# Fitting a nanobody to an acidic peroxiredoxin surface

This site posed a mixed chemical problem. Exposed phenylalanine and methionine side chains lay among many carboxylates and a few basic groups, so a binder had to cover nonpolar surface while satisfying the charges around it. The target was a thioredoxin-dependent peroxiredoxin from Halobacteria, possibly a single domain of it, and the binder was a nanobody. All structures and binding outcomes were computed, and none came from experiment.

Target sequence: MTMGETIPDFTLTGAKGTEIREFTLSSVAGDRPALLVFYIYDYSPVCETQICEINDSEWLMFNDDVTVLGISTDGPYSHRQFIADEDITYPLLSDGDLTVYEACGMTEDGADGAPEPKRGLVIVDGSRTVRYRWQPDDNWDAWDTAKMRETYDVLAALSSA

Starting nanobody: QVQLVESGGGLVQAGDSLRLSCAASGLTFSSYLLGWFRQAPGREREFVASISLKNTPKYGTDSVKGRFAISRDNAKNTMYLQMNSLKPEDTAVYYCAAKDTYYDSDNLVYWGQGTQVTVSS

Structure prediction before any mutation:
């Protein structure tokens, strides 16, 4: 999936606060842009830093013109505990089958040719068209704080349109 | 029908203290991320403080940190901002905000109407 392409709608089980339920992108986002935060594991240090820095962005968290969803391979009970431990204020969704990862171009070929998940960010607009995409060179590269400014600029432009 | 109502603003002298309150109806604060923002004339709205569901506070700038304290009382469905050692640059309209962190309700953020704080030198 590349810039300017449309992603399909999706439904995943996830956690928000203490509630485990299904989340559908079109229902949660409506006509608003969505920041999809792809990561690998709830408690890995690199992924934890990414998730927590996004959670610390007060502009983003208090912006009702933007939807934020985290997506990882973990199950929803891991998400619920991670949310509780780190005080996360946005939903964390479970894509253990990599279906949404693949639809968003967030996979790479593993050693045996089977897909493996990639960490990164995707911003889609209200029509689910990709407007921003970023991935580190290696999943375990340190979180780059400059990405907060990049996502801010893209989301602000989309919210003001 | 959700309403957030700020109170406790007013005109004070530099060095004084004020305590702002934000009372909610139509929602239960215990499941919300809560915050205070302020806006002075001709300036963009500025983040002042937030408090998480676990009562962990965060503050916007170093000049606010150490002078202001955010708290909540979930039993009273009320949030507070204690503002100490007020300075003329604290003059602004102060807004409370609440973001739903439990429900899939379009990621709505509720805002109050604002309360004026004026600090004379």
């Amino acid at each position: 999936m590349t810039m300017g392409e449309t992603i399909p709608d999706f439904t995943l089980t996830g956690a928000k606060g203490t509630e485990i339920r299904e989340f559908t992108l079109s229902s949660v986002a409506g006509d608003r842009p969505a920041l999809l935060v792809f990561y690998i594991y709830d408690y890995s240090p690199v992924c934890e830093t990414q998730i927590c820095e996004i959670n610390d962005s007060e502009w983003l968290m208090f912006n009702d013109d933007v939807t934020v969803l985290g997506i990882s391979t973990d199950g929803p009970y891991s998400h619920r505990q991670f949310i509780a431990d780190e005080d996360i204020t946005y939903p964390l969704l479970s894509d253990g089958d990599l279906t949404v990862y693949e639809a968003c171009g967030m996979t790479e070929d593993g050693a045996d040719g089977a897909p493996e998940p990639k960490r990164g960010l995707v911003i889609v607009d209200g029509s689910r068209t990709v407007r921003y995409r970023w991935q580190p060179d290696d999943n375990w590269d340190a979180w780059d704080t400059a990405k907060m400014r990049e996502t801010y600029d893209v989301l602000a432009a989309l919210s003001s349109a | 029908q959700v309403q957030l109502v700020e109170s406790g603003g007013g005109l004070v002298q530099a060095g004084d203290s004020l305590r702002l309150s934000c009372a909610a109806s139509g929602l239960t604060f215990s499941s919300y991320l809560l915050g205070w923002f302020r806006q002075a004339p001709g300036r963009e709205r500025e983040f002042v403080a937030s408090i998480s569901l676990k009562n962990t506070p965060k503050y916007g700038t170093d000049s606010v940190k150490g002078r202001f304290a955010i708290s909540r009382d979930n039993a009273k469905n009320t949030m507070y901002l204690q503002m100490n050692s007020l300075k003329p640059e604290d003059t602004a309209v102060y807004y409370c905000a609440a973001k739903d962190t439990y429900y899939d309700s379009d990621n709505l953020v509720y805002w109050g109407q604002g309360t004026q704080v004026t600090v004379s030198s």

Numbering runs sequentially along each chain, without an antibody scheme. Initially, the nanobody's Leu33, Phe37, Ser50, Ala97, Lys99 and Val109 surrounded target Phe62. CDR2 reached target Asp56, Glu58 and Asp87, while CDR3 ran past Gly17 and Thr18. Every mutation was in the nanobody, and each variant was compared with the parent sequence, the best design up to that point.

## K99R and T101V

With K99R and T101V in CDR3, predicted binding was stronger. Arg99 kept lysine's contacts with target Met61 and Phe62. Val101 still rested against target Thr89 but lost the backbone hydrogen bond to Gly17. Further along, the binder's Tyr103 gained contact with target Thr67 and the Val68 backbone, so the loop may have settled better. This variant became the parent sequence.

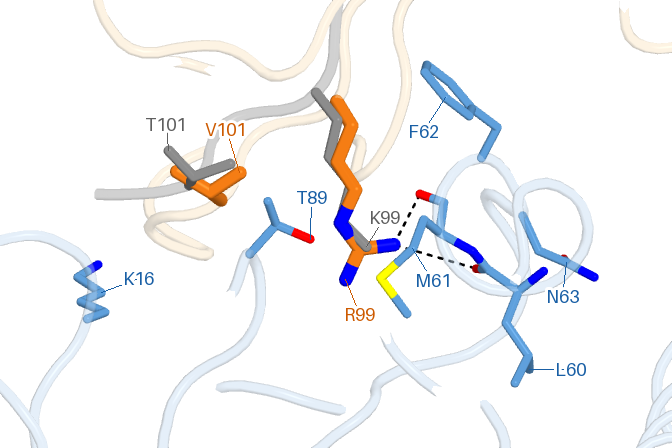
K99R and T101V near target Met61, Phe62 and Thr89, with old side chains in gray, new ones in orange and target residues in blue. These views use one predicted model apiece and draw its polar contacts as dashes; the description keeps to bonds found in a majority of the models.

## L34I and D104P

Combining L34I in CDR1 with D104P in CDR3 made predicted binding far weaker. Leucine and isoleucine both only grazed target Phe62. Asp104, however, had formed salt bridges with target Lys16 and Arg21, whereas proline made no lasting contact. Removing that charge and constraining the backbone probably did the damage.

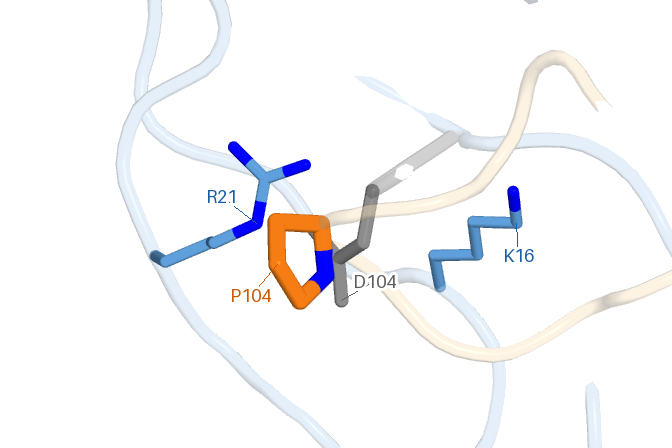
D104P with target Lys16 and Arg21.

## Y102F and V109A

The CDR3 pair Y102F and V109A came out far behind in the prediction. Tyr102 had lain against target Lys16, and phenylalanine met Glu19 instead. Ala109 kept its backbone bond to target Asp64 and still touched Phe62, but lost valine's packing against Asn63 and Asp64. Either change could have been costly.

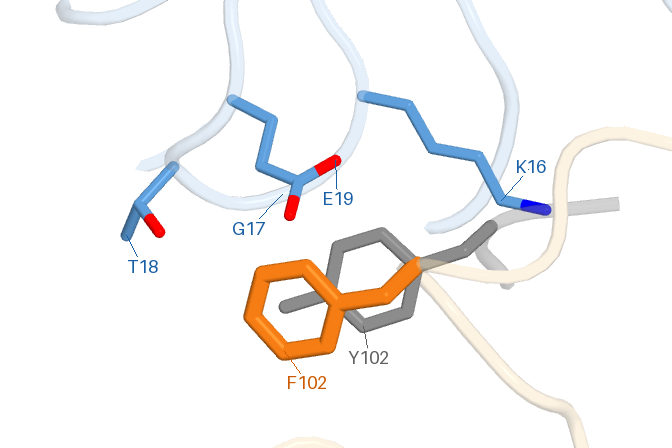
Y102F beside target Lys16 through Glu19.

## S52T and Y102I

S52T in CDR2 and Y102I in CDR3 greatly improved predicted binding. Thr52 preserved serine's hydrogen bond to target Asp87 and added packing, as its extra methyl group would allow. Ile102 exchanged tyrosine's contacts with target Lys16 for packing against Glu19 and a backbone bond to Arg21. The binder's Val101 also regained the backbone pairing with Gly17, suggesting a better fit for the whole loop. Both mutations entered the parent sequence.

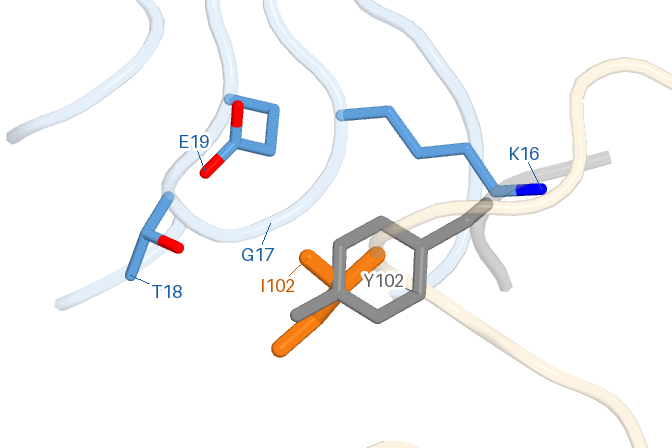
Y102I near target Lys16 through Glu19, with the old binder superimposed on the new pose.

## G35I and R99G

Predicted binding fell sharply with G35I in CDR1 and R99G in CDR3. No reliable complex emerged. Arg99 had hydrogen-bonded to target Met61 and Thr89, which a glycine could not do in the same way. Gly35 lay at the edge of target Phe62, where isoleucine may not have had room.

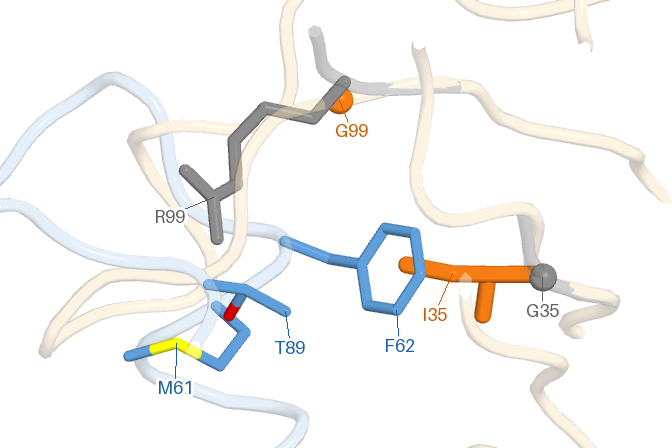
R99G and G35I near target Met61, Phe62 and Thr89, with the variant overlaid on the earlier pose.

## N107T and V109E

N107T with V109E, both in CDR3, also left predicted binding much weaker. The binder could not be placed with confidence. Asn107 had bonded to the target backbone at Asn63 and Val66, and Val109 had lain against Phe62 and Asp64. Glutamate there would plausibly be disfavored beside both an aromatic ring and another carboxylate.

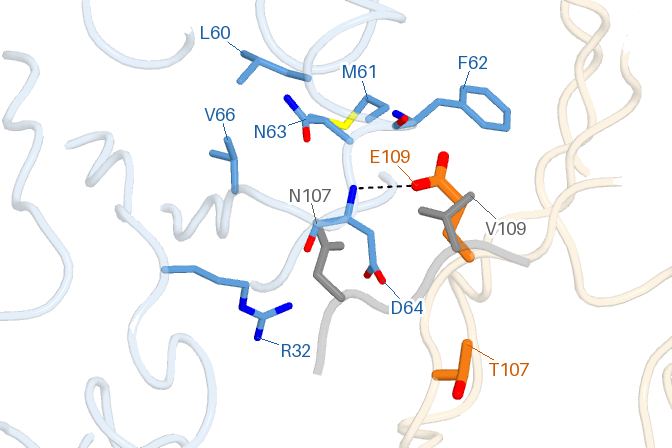
V109E and N107T near target Phe62, Asn63, Asp64 and Val66.

## L33A, G35H and R99L

A variant carrying L33A and G35H in CDR1 and R99L in CDR3 fell far behind in the prediction. Its pose was too uncertain to interpret. Alanine shortened a side chain that had spanned target Phe62 and Thr89, histidine added bulk near Phe62, and leucine lacked arginine's hydrogen-bond donors.

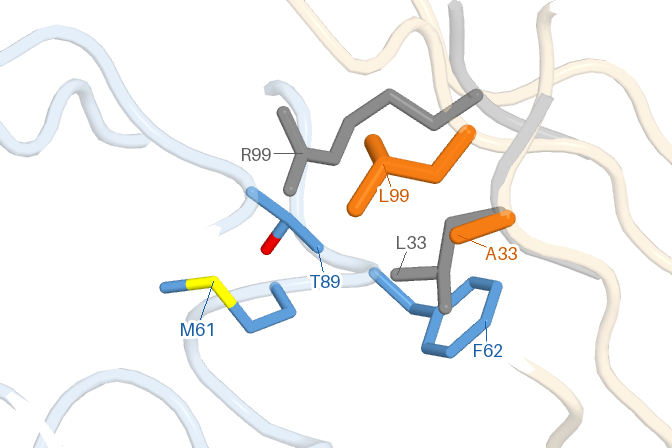
R99L and L33A near target Met61, Phe62 and Thr89, with the variant overlaid on the earlier pose.

## D100N and L108I

Two conservative CDR3 mutations, D100N and L108I, reduced predicted binding. Asp100 had made a backbone bond to target Lys16, which asparagine merely brushed. Position 108 stayed marginal to target Asp64. The binder's Arg99 also lost its side-chain contacts with Thr89, so a small loop rearrangement may have been responsible.

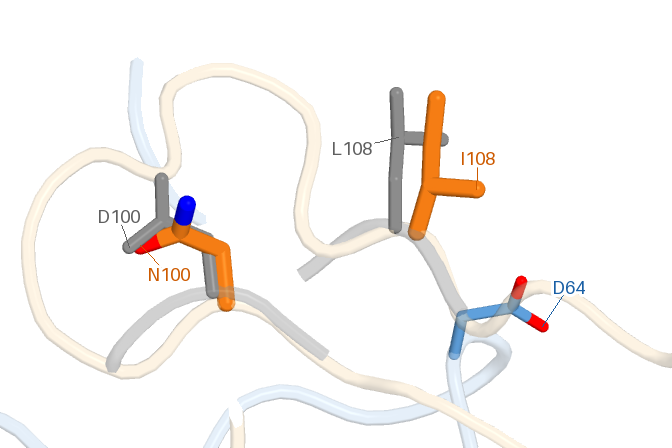
D100N and L108I, shown with target Asp64.

## L33F and R99V

When L33F in CDR1 accompanied R99V in CDR3, predicted binding was much weaker. Phe33 touched target Phe62 and Thr89, as leucine had. Val99 met Phe62 but gave up arginine's bonds to Met61 and Thr89. The binder's Ile102 and Tyr103 lost their packing against target Glu19, suggesting that the disturbance spread along CDR3.

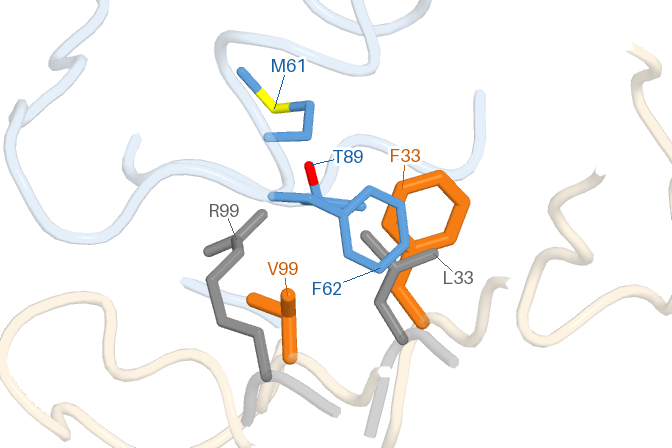
R99V and L33F with target Met61, Phe62 and Thr89.

## G35L and R99S

G35L in CDR1 plus R99S in CDR3 greatly reduced predicted binding. Again no dependable pose appeared. Serine lacked arginine's reach across target Met61 and Thr89, and leucine may have crowded Phe62. Every replacement of the binder's Gly35 had now ended this way, though always alongside a change at position 99.

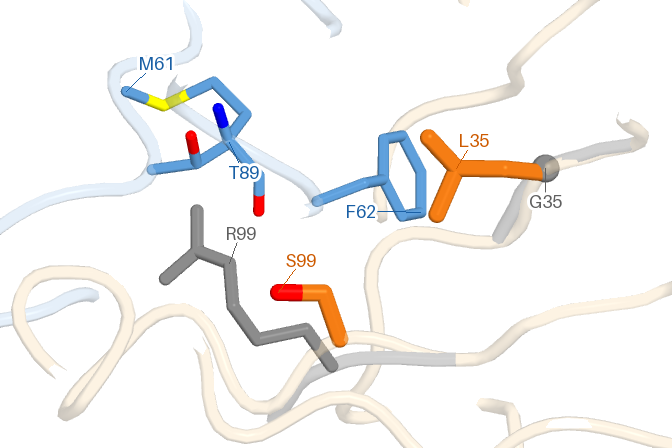
R99S and G35L near target Met61, Phe62 and Thr89, with the variant overlaid on the earlier pose.

## R99S and Y103K

Pairing R99S with Y103K in CDR3 put the variant far behind in the prediction. The binder shifted. Ser99 bonded to the target Met61 backbone and touched Phe62, but lost Thr89. Tyr103 had contacted target Glu19 and Arg21, whereas lysine only skimmed Ser27 and Val28. That a pose survived with Ser99 hinted that Leu35 had contributed to the preceding collapse.

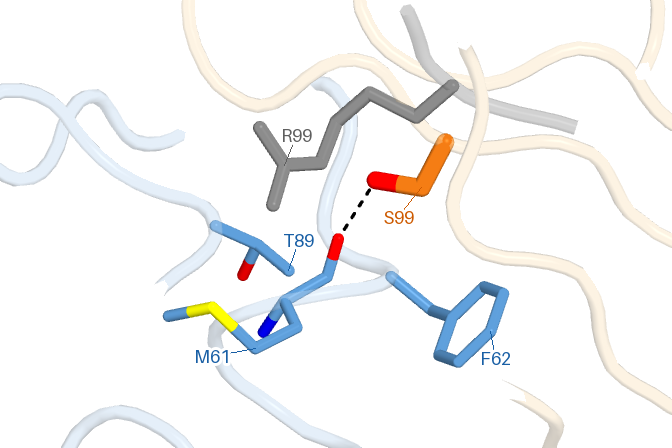
R99S with target Met61, Phe62 and Thr89.

## I102R, S105R and V109A

Predicted binding was far weaker for the CDR3 combination I102R, S105R and V109A. Arg102 lost isoleucine's hold on target Glu19 and Arg21. Arg105 dropped serine's bond to Arg21 and found no stable partner, while Ala109 retained only its backbone bond to Asp64. Although the target was acidic overall, its Lys16 and Arg21 probably made this patch unwelcoming to arginines.

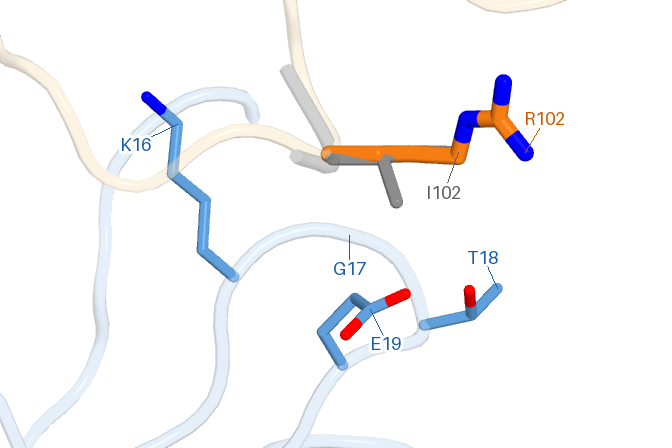
I102R beside target Lys16 through Glu19.

## L53T, S105T and N107D

L53T in CDR2, with S105T and N107D in CDR3, came out behind in the prediction. Thr53 added only a glancing contact with target Asp87. Thr105 leaned against Arg21 without serine's hydrogen bond. Asp107 bonded to target Thr67 instead of the Asn63 and Val66 backbone, perhaps because a carboxylate cannot donate hydrogen bonds as an amide does.

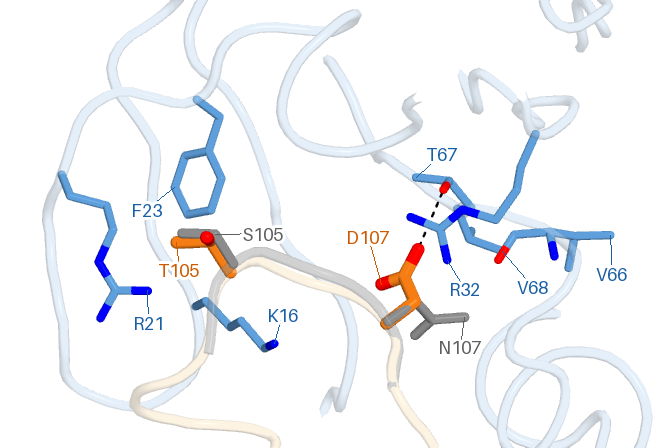
N107D and S105T near target Arg21, Val66 and Thr67.

## A97K and N107M

Predicted binding was reduced by A97K and N107M in CDR3. Lys97 touched target Phe62, as alanine had, but brought a charge close to the ring. Met107 traded asparagine's bonds to the target backbone for contact with Met61, and the binder's Val109 lost its bond to Asp64. The new nonpolar contact apparently did not compensate.

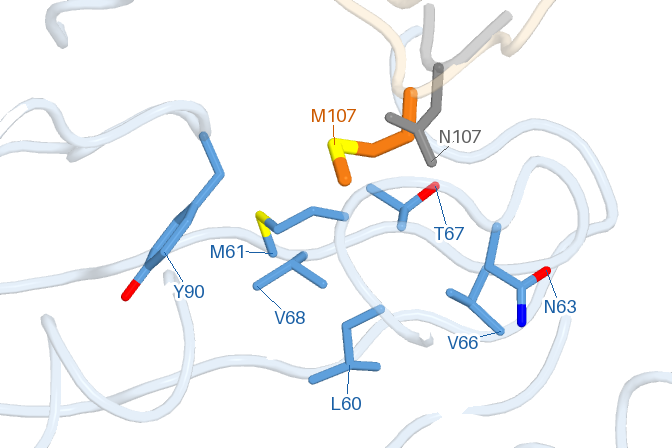
N107M near target Met61, Asn63 and Val66.

## R99V and S105N

With R99V and S105N in CDR3, predicted binding was essentially unchanged. Val99 again exchanged the bonds to target Met61 and Thr89 for contact with Phe62. Asn105 kept the bond to Arg21 and also reached Phe23, possibly offsetting a loss. Arg99 was therefore replaceable in this setting, which cast suspicion on L33F in the earlier pairing. The parent sequence was retained.

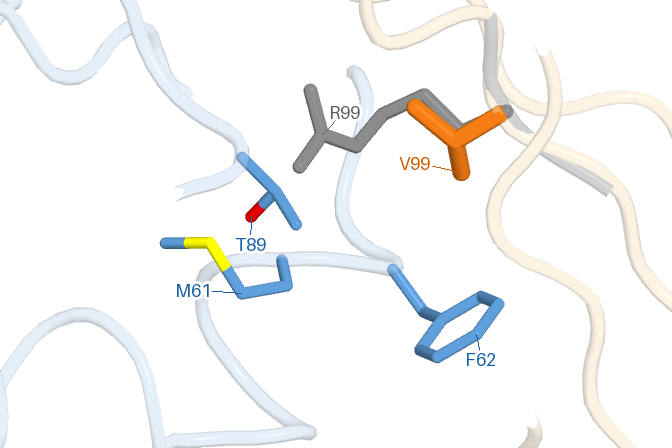
R99V with target Met61, Phe62 and Thr89.

## L33F and Y103E

L33F in CDR1 together with Y103E in CDR3 weakened predicted binding greatly. Phe33 added target Met61 to leucine's contacts. Glu103 made a backbone bond to Lys16 but lost tyrosine's contacts with Glu19 and Arg21, possibly through repulsion by Glu19. Both Phe33 variants had now fared badly, though neither isolated that mutation.

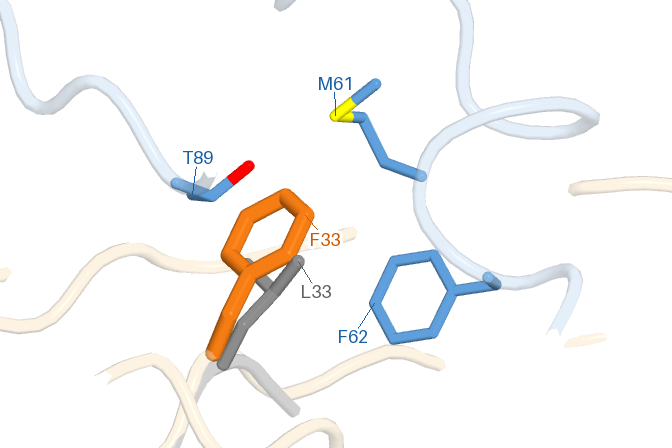
L33F with target Met61, Phe62 and Thr89.

## D104S, S105D and L108K

The CDR3 trio D104S, S105D and L108K came out ahead in the prediction. Ser104 preserved the backbone bonds to target Lys16 and Arg21, by then aspartate's only contacts. Asp105 turned serine's hydrogen bond to Arg21 into a salt bridge and touched Val28. Lys108 formed a salt bridge with target Asp64, which leucine had hardly reached. Local charge matching was the likely benefit, and all three mutations joined the parent sequence.

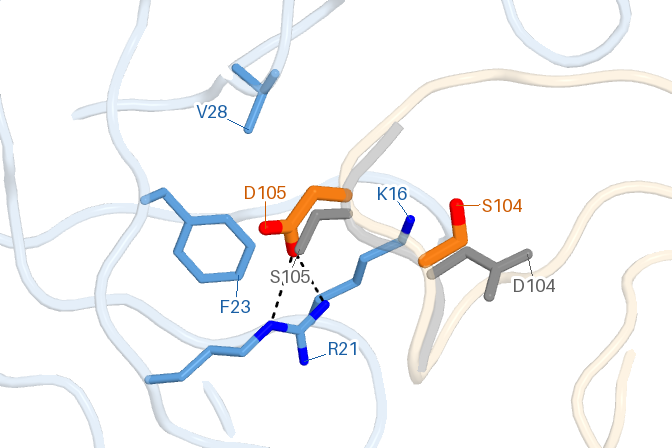
S105D and D104S near target Lys16, Arg21 and Val28.

## L34R and D100S

L34R in CDR1 and D100S in CDR3 made predicted binding much weaker. Arg34 remained as peripheral to target Phe62 as leucine, and Ser100 kept the backbone bond to Lys16. The binder's Thr56 lost its bond to Asp87, and Arg99 its bond to the Thr89 backbone. These changes hardly explained so large a drop, but position 34 usually points into a nanobody's core, where arginine would be poorly accommodated.

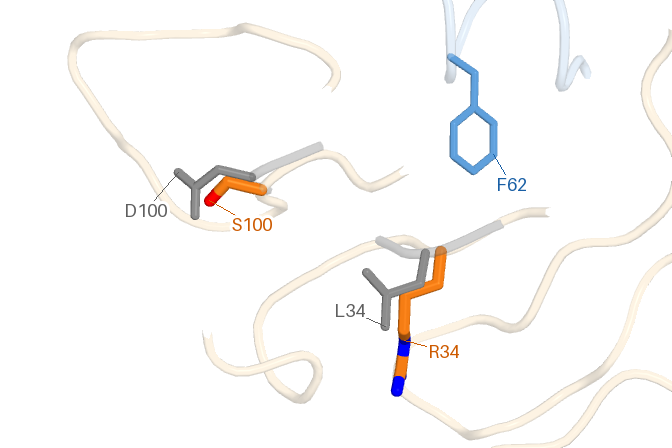
D100S and L34R, shown with target Phe62.

## What this target wants from a binder

The best design carried S52T, K99R, T101V, Y102I, D104S, S105D and L108K. Its predicted binding was far stronger than the starting nanobody's, and its interface was modelled with confidence.

Final nanobody: QVQLVESGGGLVQAGDSLRLSCAASGLTFSSYLLGWFRQAPGREREFVASITLKNTPKYGTDSVKGRFAISRDNAKNTMYLQMNSLKPEDTAVYYCAARDVIYSDDNKVYWGQGTQVTVSS

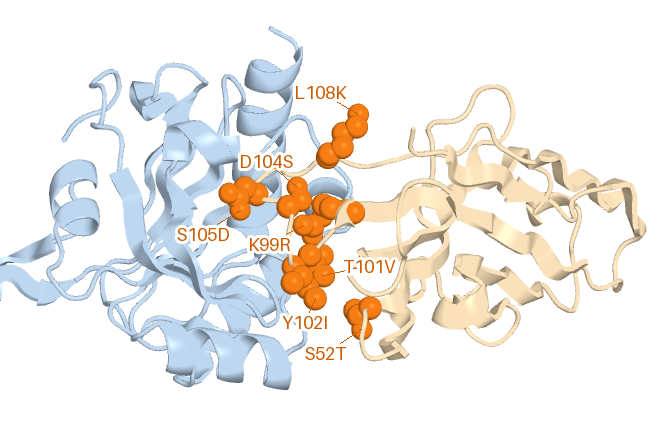
The final complex, with the target in pale blue, the binder in pale orange and side chains that differ from the start as orange spheres.

The predictions favored a compact, largely nonpolar enclosure for target Phe62, built from the binder's Leu33, Phe37, Ser50, Ala97 and Val109, with glycine at 35. Arg99 supplied hydrogen bonds to target Met61 and Thr89, although valine was tolerated alongside Asn105. In CDR2, the hydroxyls of Thr52 and Thr56 suited target Asp87, and Lys58 paired with Asp56.

Binder residues 100 to 104 held target Lys16, Gly17 and Arg21 through backbone bonds, with aspartate preferred at 100, branched nonpolar side chains at 101 and 102, and tyrosine at 103. The amide of Asn107 suited the target backbone at Val66. Charges were favored where they had a specific partner, as binder Asp105 had in target Arg21 and binder Lys108 in target Asp64.

The predictions argued against bulk at binder positions 33 and 35, changes to Leu34, a smaller or acidic residue at 109, proline at 104, and positive charge along the stretch facing target Lys16 and Arg21. Because mutations always came in groups, each of these preferences remained an inference.